Designing a minibinder for a response regulator transcription factor

The target is a response regulator transcription factor from Alphaproteobacteria, or possibly one domain of it.

Target sequence: MASLSAREREVLEGLLAGGSNKTIARDLDISPRTVEAHRARIMERLGTHSLPELVQIAVAAGLQIKQQSG

Starting binder sequence: SERENLMSLIKIFIRMYEYYEKGESQFTAEDRSELLLLAAKRIAENKEVIKKFGFKSAEEFLSWVEKQLKSGNFKEVIKFFEDALKFLQ

Predicted structure:
Amino acid sequence: MASLSAREREVLEGLLAGGSNKTIARDLDISPRTVEAHRARIMERLGTHSLPELVQIAVAAGLQIKQQSG
Amino acid sequence: SERENLMSLIKIFIRMYEYYEKGESQFTAEDRSELLLLAAKRIAENKEVIKKFGFKSAEEFLSWVEKQLKSGNFKEVIKFFEDALKFLQ
């Protein structure tokens, strides 16, 4: 499914939970701009612009927590 | 592992309900029902969890979940998810 950094995985999980950029940024104690950058990359990699569809894709793929970028 | 993947999934859906309760969810009510059922289907693949909580089969568990969702009992489904997470940890 995805070769994601640990930070990208944390953002992905917040998105899957239905969080906005602001909500995720607050919960992760990072900037909303950083969340937005990760969100855009994640959505592009998975080929969707729909949050419910993103969840369906992630659940079907059985997303891993471990990093695969290497 | 499959166990860790399931735990991560369950945590995401518990968090989804927390956002809903705080008025911070971007999902509609229909989306939440569909997604909770999708999560339940993944949980149903784990026979250890299904057996632990007294369901005779995946089909019995999913019927119970569907009944709760149709009745608007989302927190009963989330309570099960929380208990399942504790068991898996």

Nothing here was measured: the structures and all effects on binding are a model's predictions.

Problem: Trial 1 makes Q26H/L38A in the starting binder, our first working design. What happens?

Solution: Predicted binding is far weaker. In the binder's loop, H26 keeps the backbone hydrogen bond to target G18 and still touches S20, but no longer packs against G18 and G19. In helix 2, A38 hardly reaches target Q56 and V59, which leucine covered, and binder R42 also loses its packing against V59. Thinner coverage at both sites probably explains the drop.

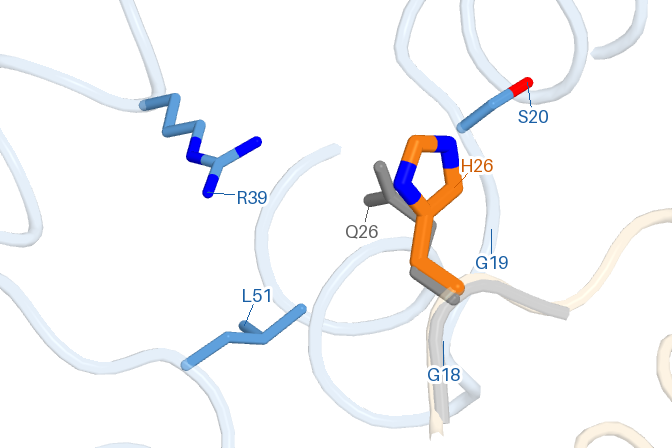
Q26H beside target G18, G19 and S20, with the old side chain gray, the new one orange and target residues blue. Dashes in these pictures mark polar contacts in a single prediction; the text counts only contacts that most of the models share.

Problem: Trial 2 makes Y19A/D31N, in helices 1 and 2. How does it compare?

Solution: This variant is predicted to bind much worse, and cannot be placed reliably on the target. Binder Y19 lay against target A17, G19 and T23 and hydrogen-bonded to D27, while binder D31 touched target P52. Alanine has neither ring nor hydroxyl, making it the likelier cause, though D31N may contribute.

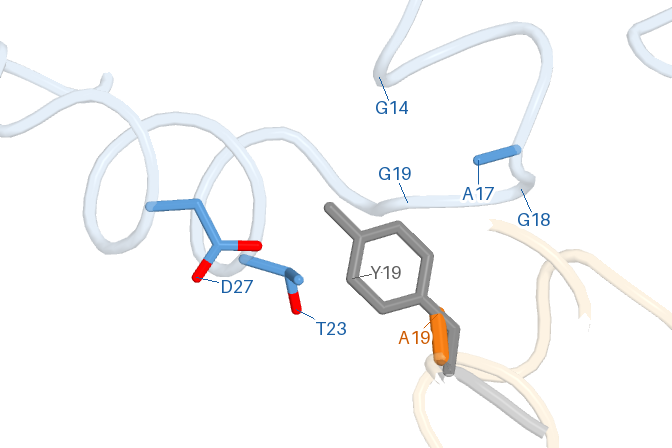
Y19A, laid onto the earlier pose, near target A17, G19, T23 and D27.

Problem: What does Y19F/F27L do in trial 3?

Solution: The predicted effect is strongly negative, again with no dependable pose. Phenylalanine at binder position 19 cannot hydrogen-bond to target D27. Binder F27, in the loop, spanned target L16, A17, G18, L51, P52 and V55, a largely nonpolar patch that leucine may be too small to fill.

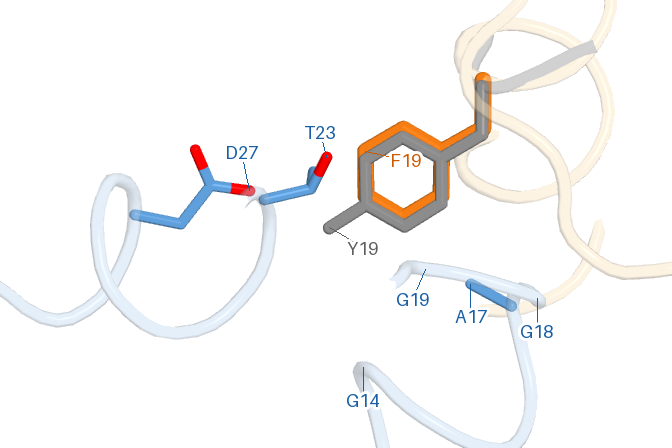
Y19F near target A17, G19, T23 and D27.

Problem: Trial 4 combines Q26S/F27S/R42F. What would you expect?

Solution: The set is expected to reduce affinity sharply, and the binder's position becomes uncertain. The serines shrink the loop side chains that covered the target around G18, swapping the F27 ring for a small polar group. At position 42 in helix 2, phenylalanine cannot supply arginine's hydrogen bond to the backbone of target V59. Any of these losses could matter.

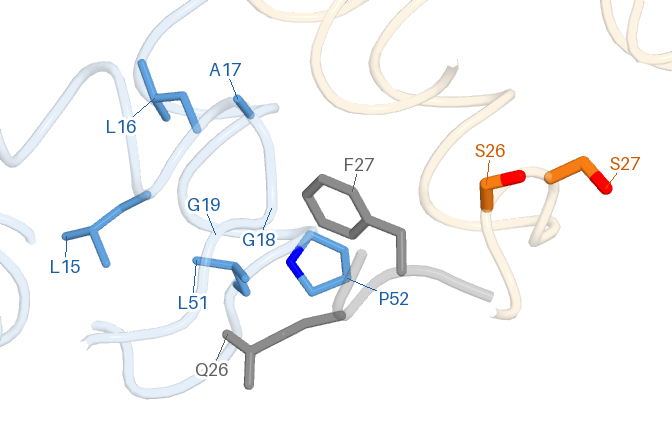
F27S and Q26S, laid onto the earlier pose, near target L16, G18 and L51.

Problem: Trial 5 makes R15Y/E24L, in helix 1 and the loop. Which way does binding move?

Solution: Predicted binding is much weaker. Binder Y15 touches target A17 as arginine did. L24 rests against target T23, but the salt bridge from E24 to target R26 is gone. Binder Q26 gains a hydrogen bond to the backbone of target G19, while binder I12 loses contact with target A17. The new contacts apparently do not make up for the missing charge pair and packing.

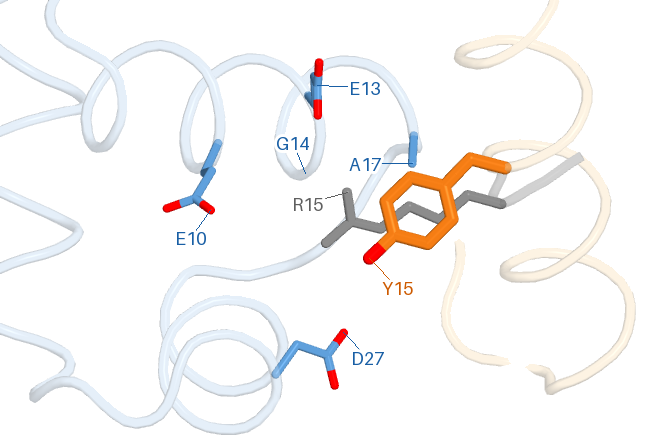
R15Y near target E13, A17 and D27.

Problem: How does R15Q/M16A/F27M fare in trial 6?

Solution: It is predicted to bind worse. Binder Q15 and A16 still touch target A17. M27 reaches target A17, G18 and L51 but misses L16, P52 and V55, suggesting that a flexible chain covers this patch less well than a ring. Binder I12, Q26 and L38 also lose some packing, although binder E24 and E34 pick up target T23 and P52, respectively.

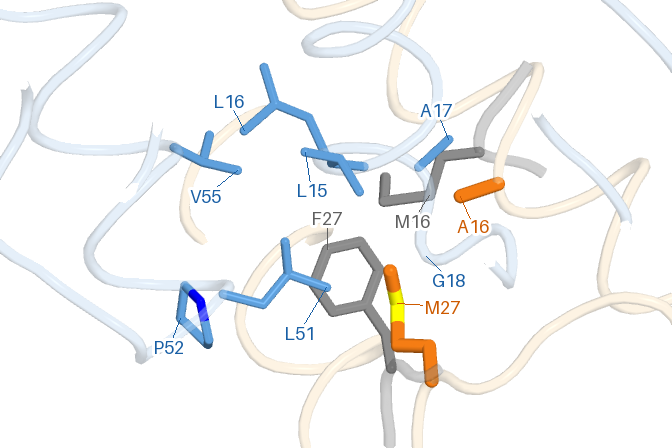
F27M and M16A near target L16, A17, L51 and V55.

Problem: Trial 7 pairs I12V/F27L. What follows?

Solution: A large reduction in affinity is expected. In helix 1, V12 keeps isoleucine's contacts with target E13, L16 and A17. Binder L27, however, holds only target G18 and L51, and binder D31 leaves target P52. The contacts point toward the lost ring, though the two replacements are not tested apart.

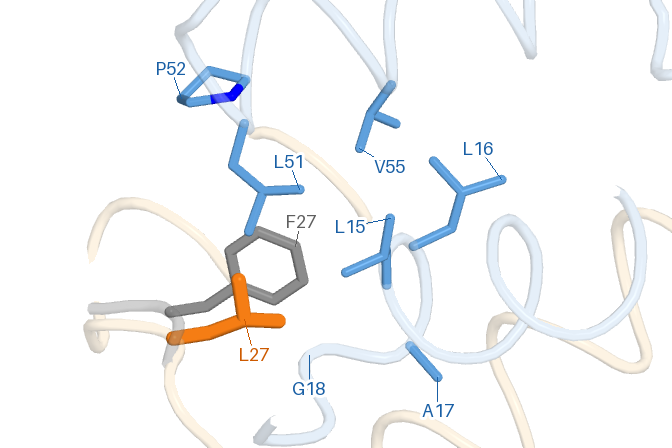
F27L near target L16, G18, L51 and V55.

Problem: What comes of E24D/L38K in trial 8?

Solution: The predicted effect is negative. Binder D24, though shorter, keeps the salt bridge with target R26. K38 stays against target Q56 but loses V59, while binder E34 gains a hydrogen bond to Q56. Lysine is plausibly a poorer partner than leucine for the nonpolar valine.

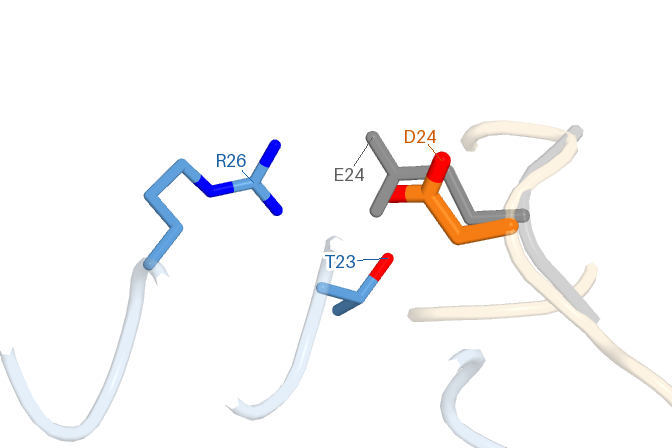
E24D beside target T23 and R26.

Problem: Trial 9 makes L35N/F74R, in helices 2 and 5. How does it compare?

Solution: This variant is predicted to bind better, and becomes the working design. Binder N35 touches target V55 as leucine did, and position 74 has no lasting contact with the target before or after. Binder F27 and D31 even lose packing against target P52, and L38 against V59. These changes do not explain the gain, and neither replacement can be credited alone.

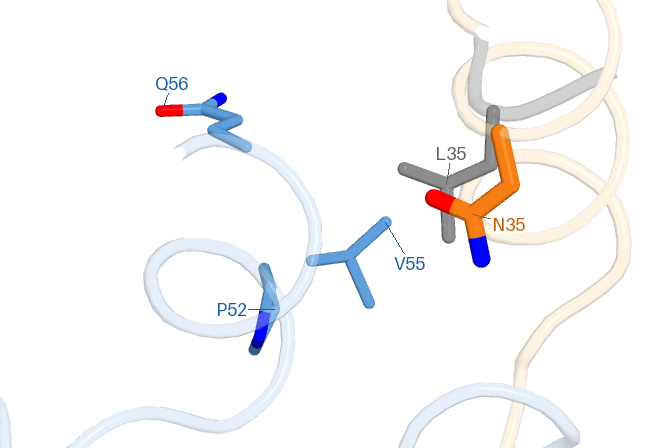
L35N near target P52, V55 and Q56.

Problem: With L35N/F74R in place, what does Q26A/A39L do in trial 10?

Solution: Predicted binding is weaker. Binder A26 keeps the backbone hydrogen bond to target G18, which needs no side chain, but gives up glutamine's packing against G18 and S20. In helix 2, A39 only grazed target V59, and the larger leucine finds no stable contact. Binder F13 and R42 also lose packing against target V55 and V59, respectively. The backbone bond alone seems insufficient to preserve the fit.

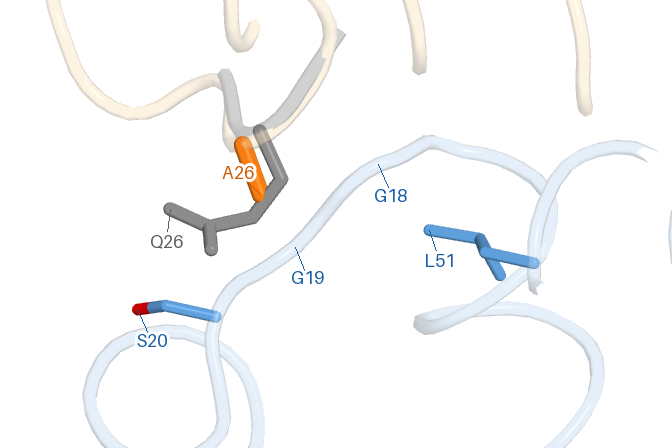
Q26A beside target G18, G19 and S20.

Problem: Trial 11 makes I12V/R15K/M16V, all in helix 1. What is the outcome?

Solution: The variant is predicted to bind far worse. In the current working design, binder I12 also reaches target L63, and R15 forms a salt bridge with target D27. V12 and K15 lose these contacts, although all three new residues still touch target A17. Binder F13 loses target V55, while binder N5 gains target Q64. Similar chemistry may not be enough when reach and shape differ.

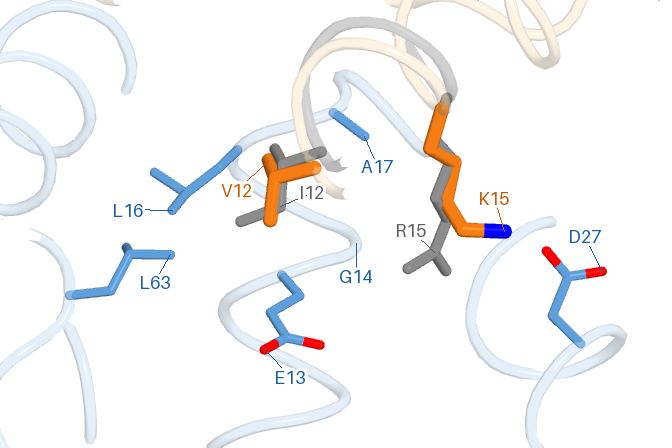
I12V and R15K near target L16, A17, D27 and L63.

Problem: What about I12L/R15V/N35H in trial 12?

Solution: The predicted effect is heavily negative, and no trustworthy pose emerges. Valine at binder position 15 cannot pair with target D27. Leucine changes the branching that isoleucine presented to target L16 and L63, and histidine adds bulk where N35 met target V55. Their separate effects are unknown.

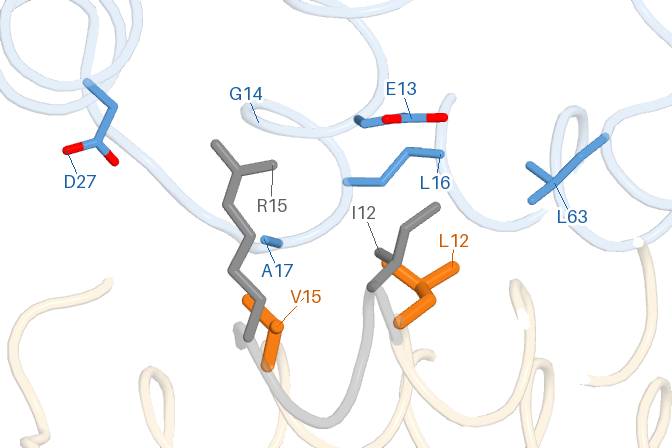
I12L and R15V, laid onto the earlier pose, near target L16, D27 and L63.

Problem: Trial 13 makes N35H/R42E, both in helix 2. How does binding respond?

Solution: The pair is expected to reduce affinity. Binder H35 still touches target V55, and E42 still touches V59. What disappears is the hydrogen bond from R42 to the target backbone, at A60 in this working design. Glutamate cannot donate to a backbone carbonyl as arginine can, which may account for the result.

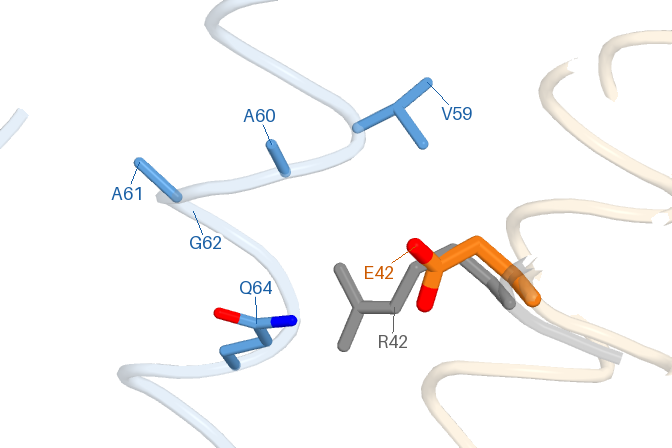
R42E near target V59 and A60.

Problem: Where does Y19F/S25A lead in trial 14?

Solution: Predicted binding is weaker. Binder F19 keeps the ring's contacts with target A17, G19 and T23 and adds G18, but has no hydroxyl to bond with D27. Loop position 25 only brushes target G18 as either residue. The missing hydrogen bond is therefore the most likely cause.

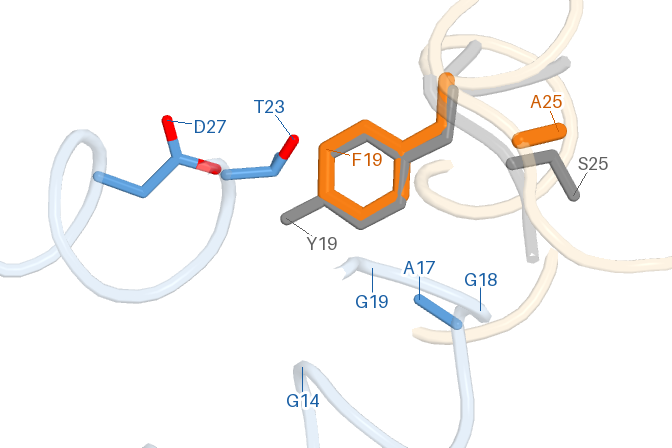
Y19F and S25A near target G18, G19, T23 and D27.

Problem: Trial 15 makes F13Y/R15N in helix 1. What do you expect?

Solution: The variant is predicted to bind much worse, with its placement left in doubt. Binder F13 sat against target V55 and V59, a nonpolar surface that may accept a hydroxyl poorly. Asparagine at binder position 15 is short and neutral, so it cannot form arginine's salt bridge with target D27. Either could be responsible.

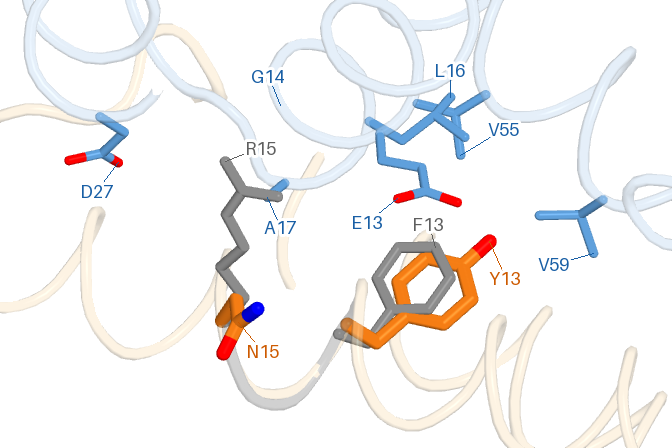
F13Y and R15N, laid onto the earlier pose, near target D27, V55 and V59.

Problem: Trial 16 combines D31Q/E34N in helix 2 with V65A in helix 4. What happens?

Solution: The set is expected to enhance affinity, and is carried into the working design. Binder position 31 only skims target P52 before and after, and positions 34 and 65 make no persistent target contact. The contacts offer no explanation. Removing two negative charges or altering the binder's own packing might help, but neither idea is tested alone.

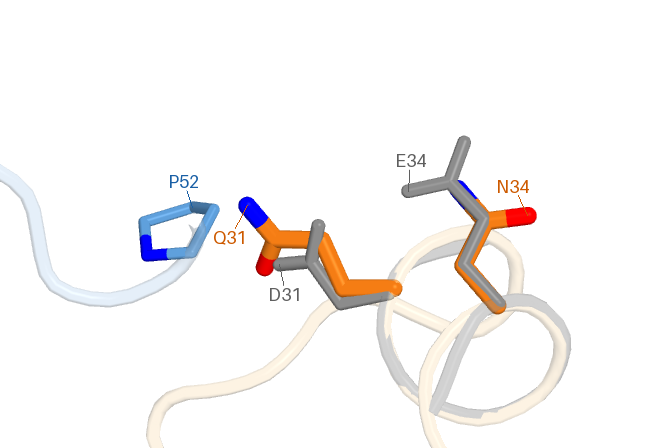
D31Q and E34N near target P52.

Problem: Building on that design, what does K11R/A29P/S33D do in trial 17?

Solution: The predicted effect is negative. None of these positions, in binder helices 1 and 2, holds a contact with the target before or after, so the cause is unclear. Proline could alter the backbone just past the binding loop, but that is conjecture.

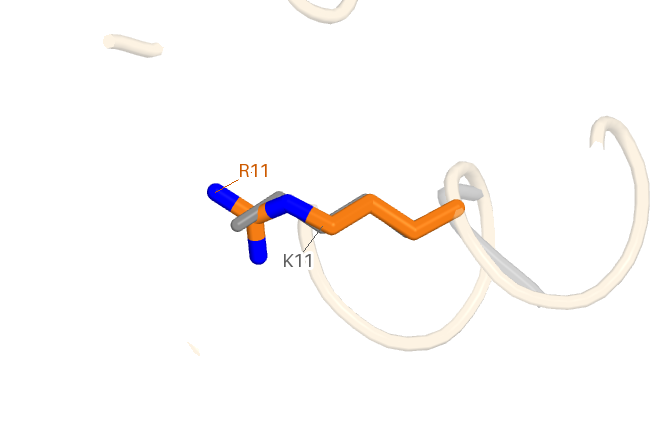
K11R, with no target residue close enough to be drawn.

Problem: How does K22A/A40I, in helices 1 and 2, fare in trial 18?

Solution: Predicted binding is far weaker. Binder K22 sat close to the similarly charged target R26, and alanine removes that pairing. Position 40 makes no regular target contact either way. Elsewhere, binder I12 loses target L63, F13 loses V55, and R42 loses its bond to A60. A bulkier residue at 40 may shift the helices and mask any relief from repulsion.

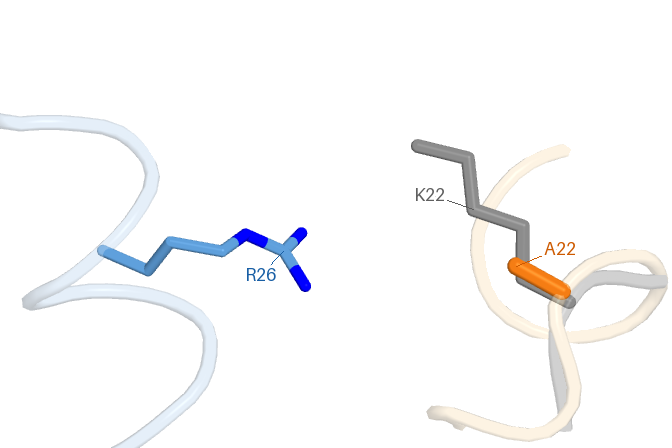
K22A beside target R26.

Problem: Trial 19 makes F27Y/Q31V/R42W. What is the result?

Solution: It is predicted to bind far worse, and the model settles on no reliable arrangement. Tyrosine adds a hydroxyl to the binder ring that covered target L16, L51 and V55. Tryptophan may be unable to reproduce arginine's bond to target A60, while position 31 had only slight contact with target P52. The blame cannot be divided.

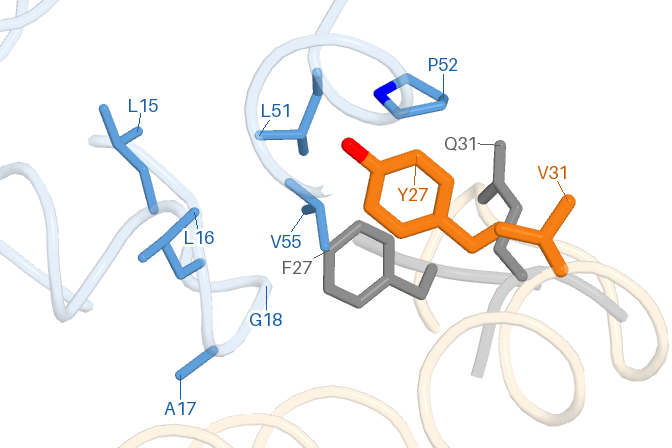
F27Y and Q31V, laid onto the earlier pose, near target L16, L51, P52 and V55.

The best design overall comes from trial 16 and carries D31Q/E34N/L35N/V65A/F74R. It is predicted to bind far better than the starting binder, with a confidently modelled interface.

Final binder sequence: SERENLMSLIKIFIRMYEYYEKGESQFTAEQRSNNLLLAAKRIAENKEVIKKFGFKSAEEFLSWAEKQLKSGNRKEVIKFFEDALKFLQ

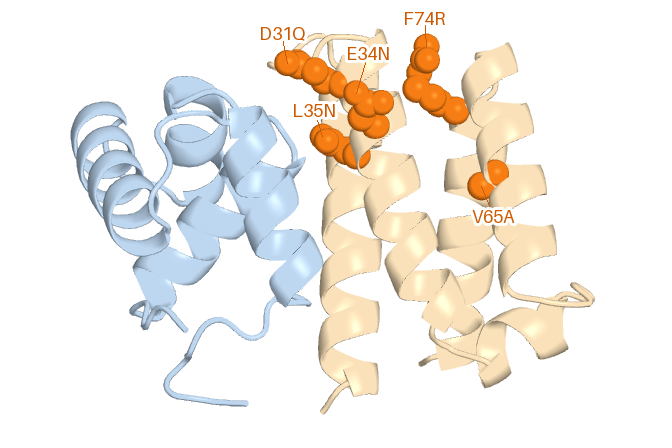
The final complex, with the target pale blue, the binder pale orange and side chains that differ from the start as orange spheres.

The predictions favor a binder that covers this target's nonpolar surface with well-fitting side chains. Binder F27 spans target L16, A17, G18, L51 and V55, and I12 meets E13, L16, A17 and L63. Binder L9, F13 and L38 surround target V59, while M16 touches A17.

Around that core, the predictions favor specific polar partners: binder R15 and Y19 for target D27, an acidic residue at binder position 24 for target R26, Q26 against target G18 and S20, and R42 for the target backbone at A60. Binder position 35 accepts a polar asparagine beside target V55.

They argue against shrinking the core side chains, adding hydroxyls to F13 or F27, and removing the groups that make hydrogen bonds or salt bridges. Because replacements always came in groups, these preferences are inferences. The predicted gains came from changes at the edge of the interface or away from it, with the main contact residues retained, although other changes outside the interface accompanied predicted losses.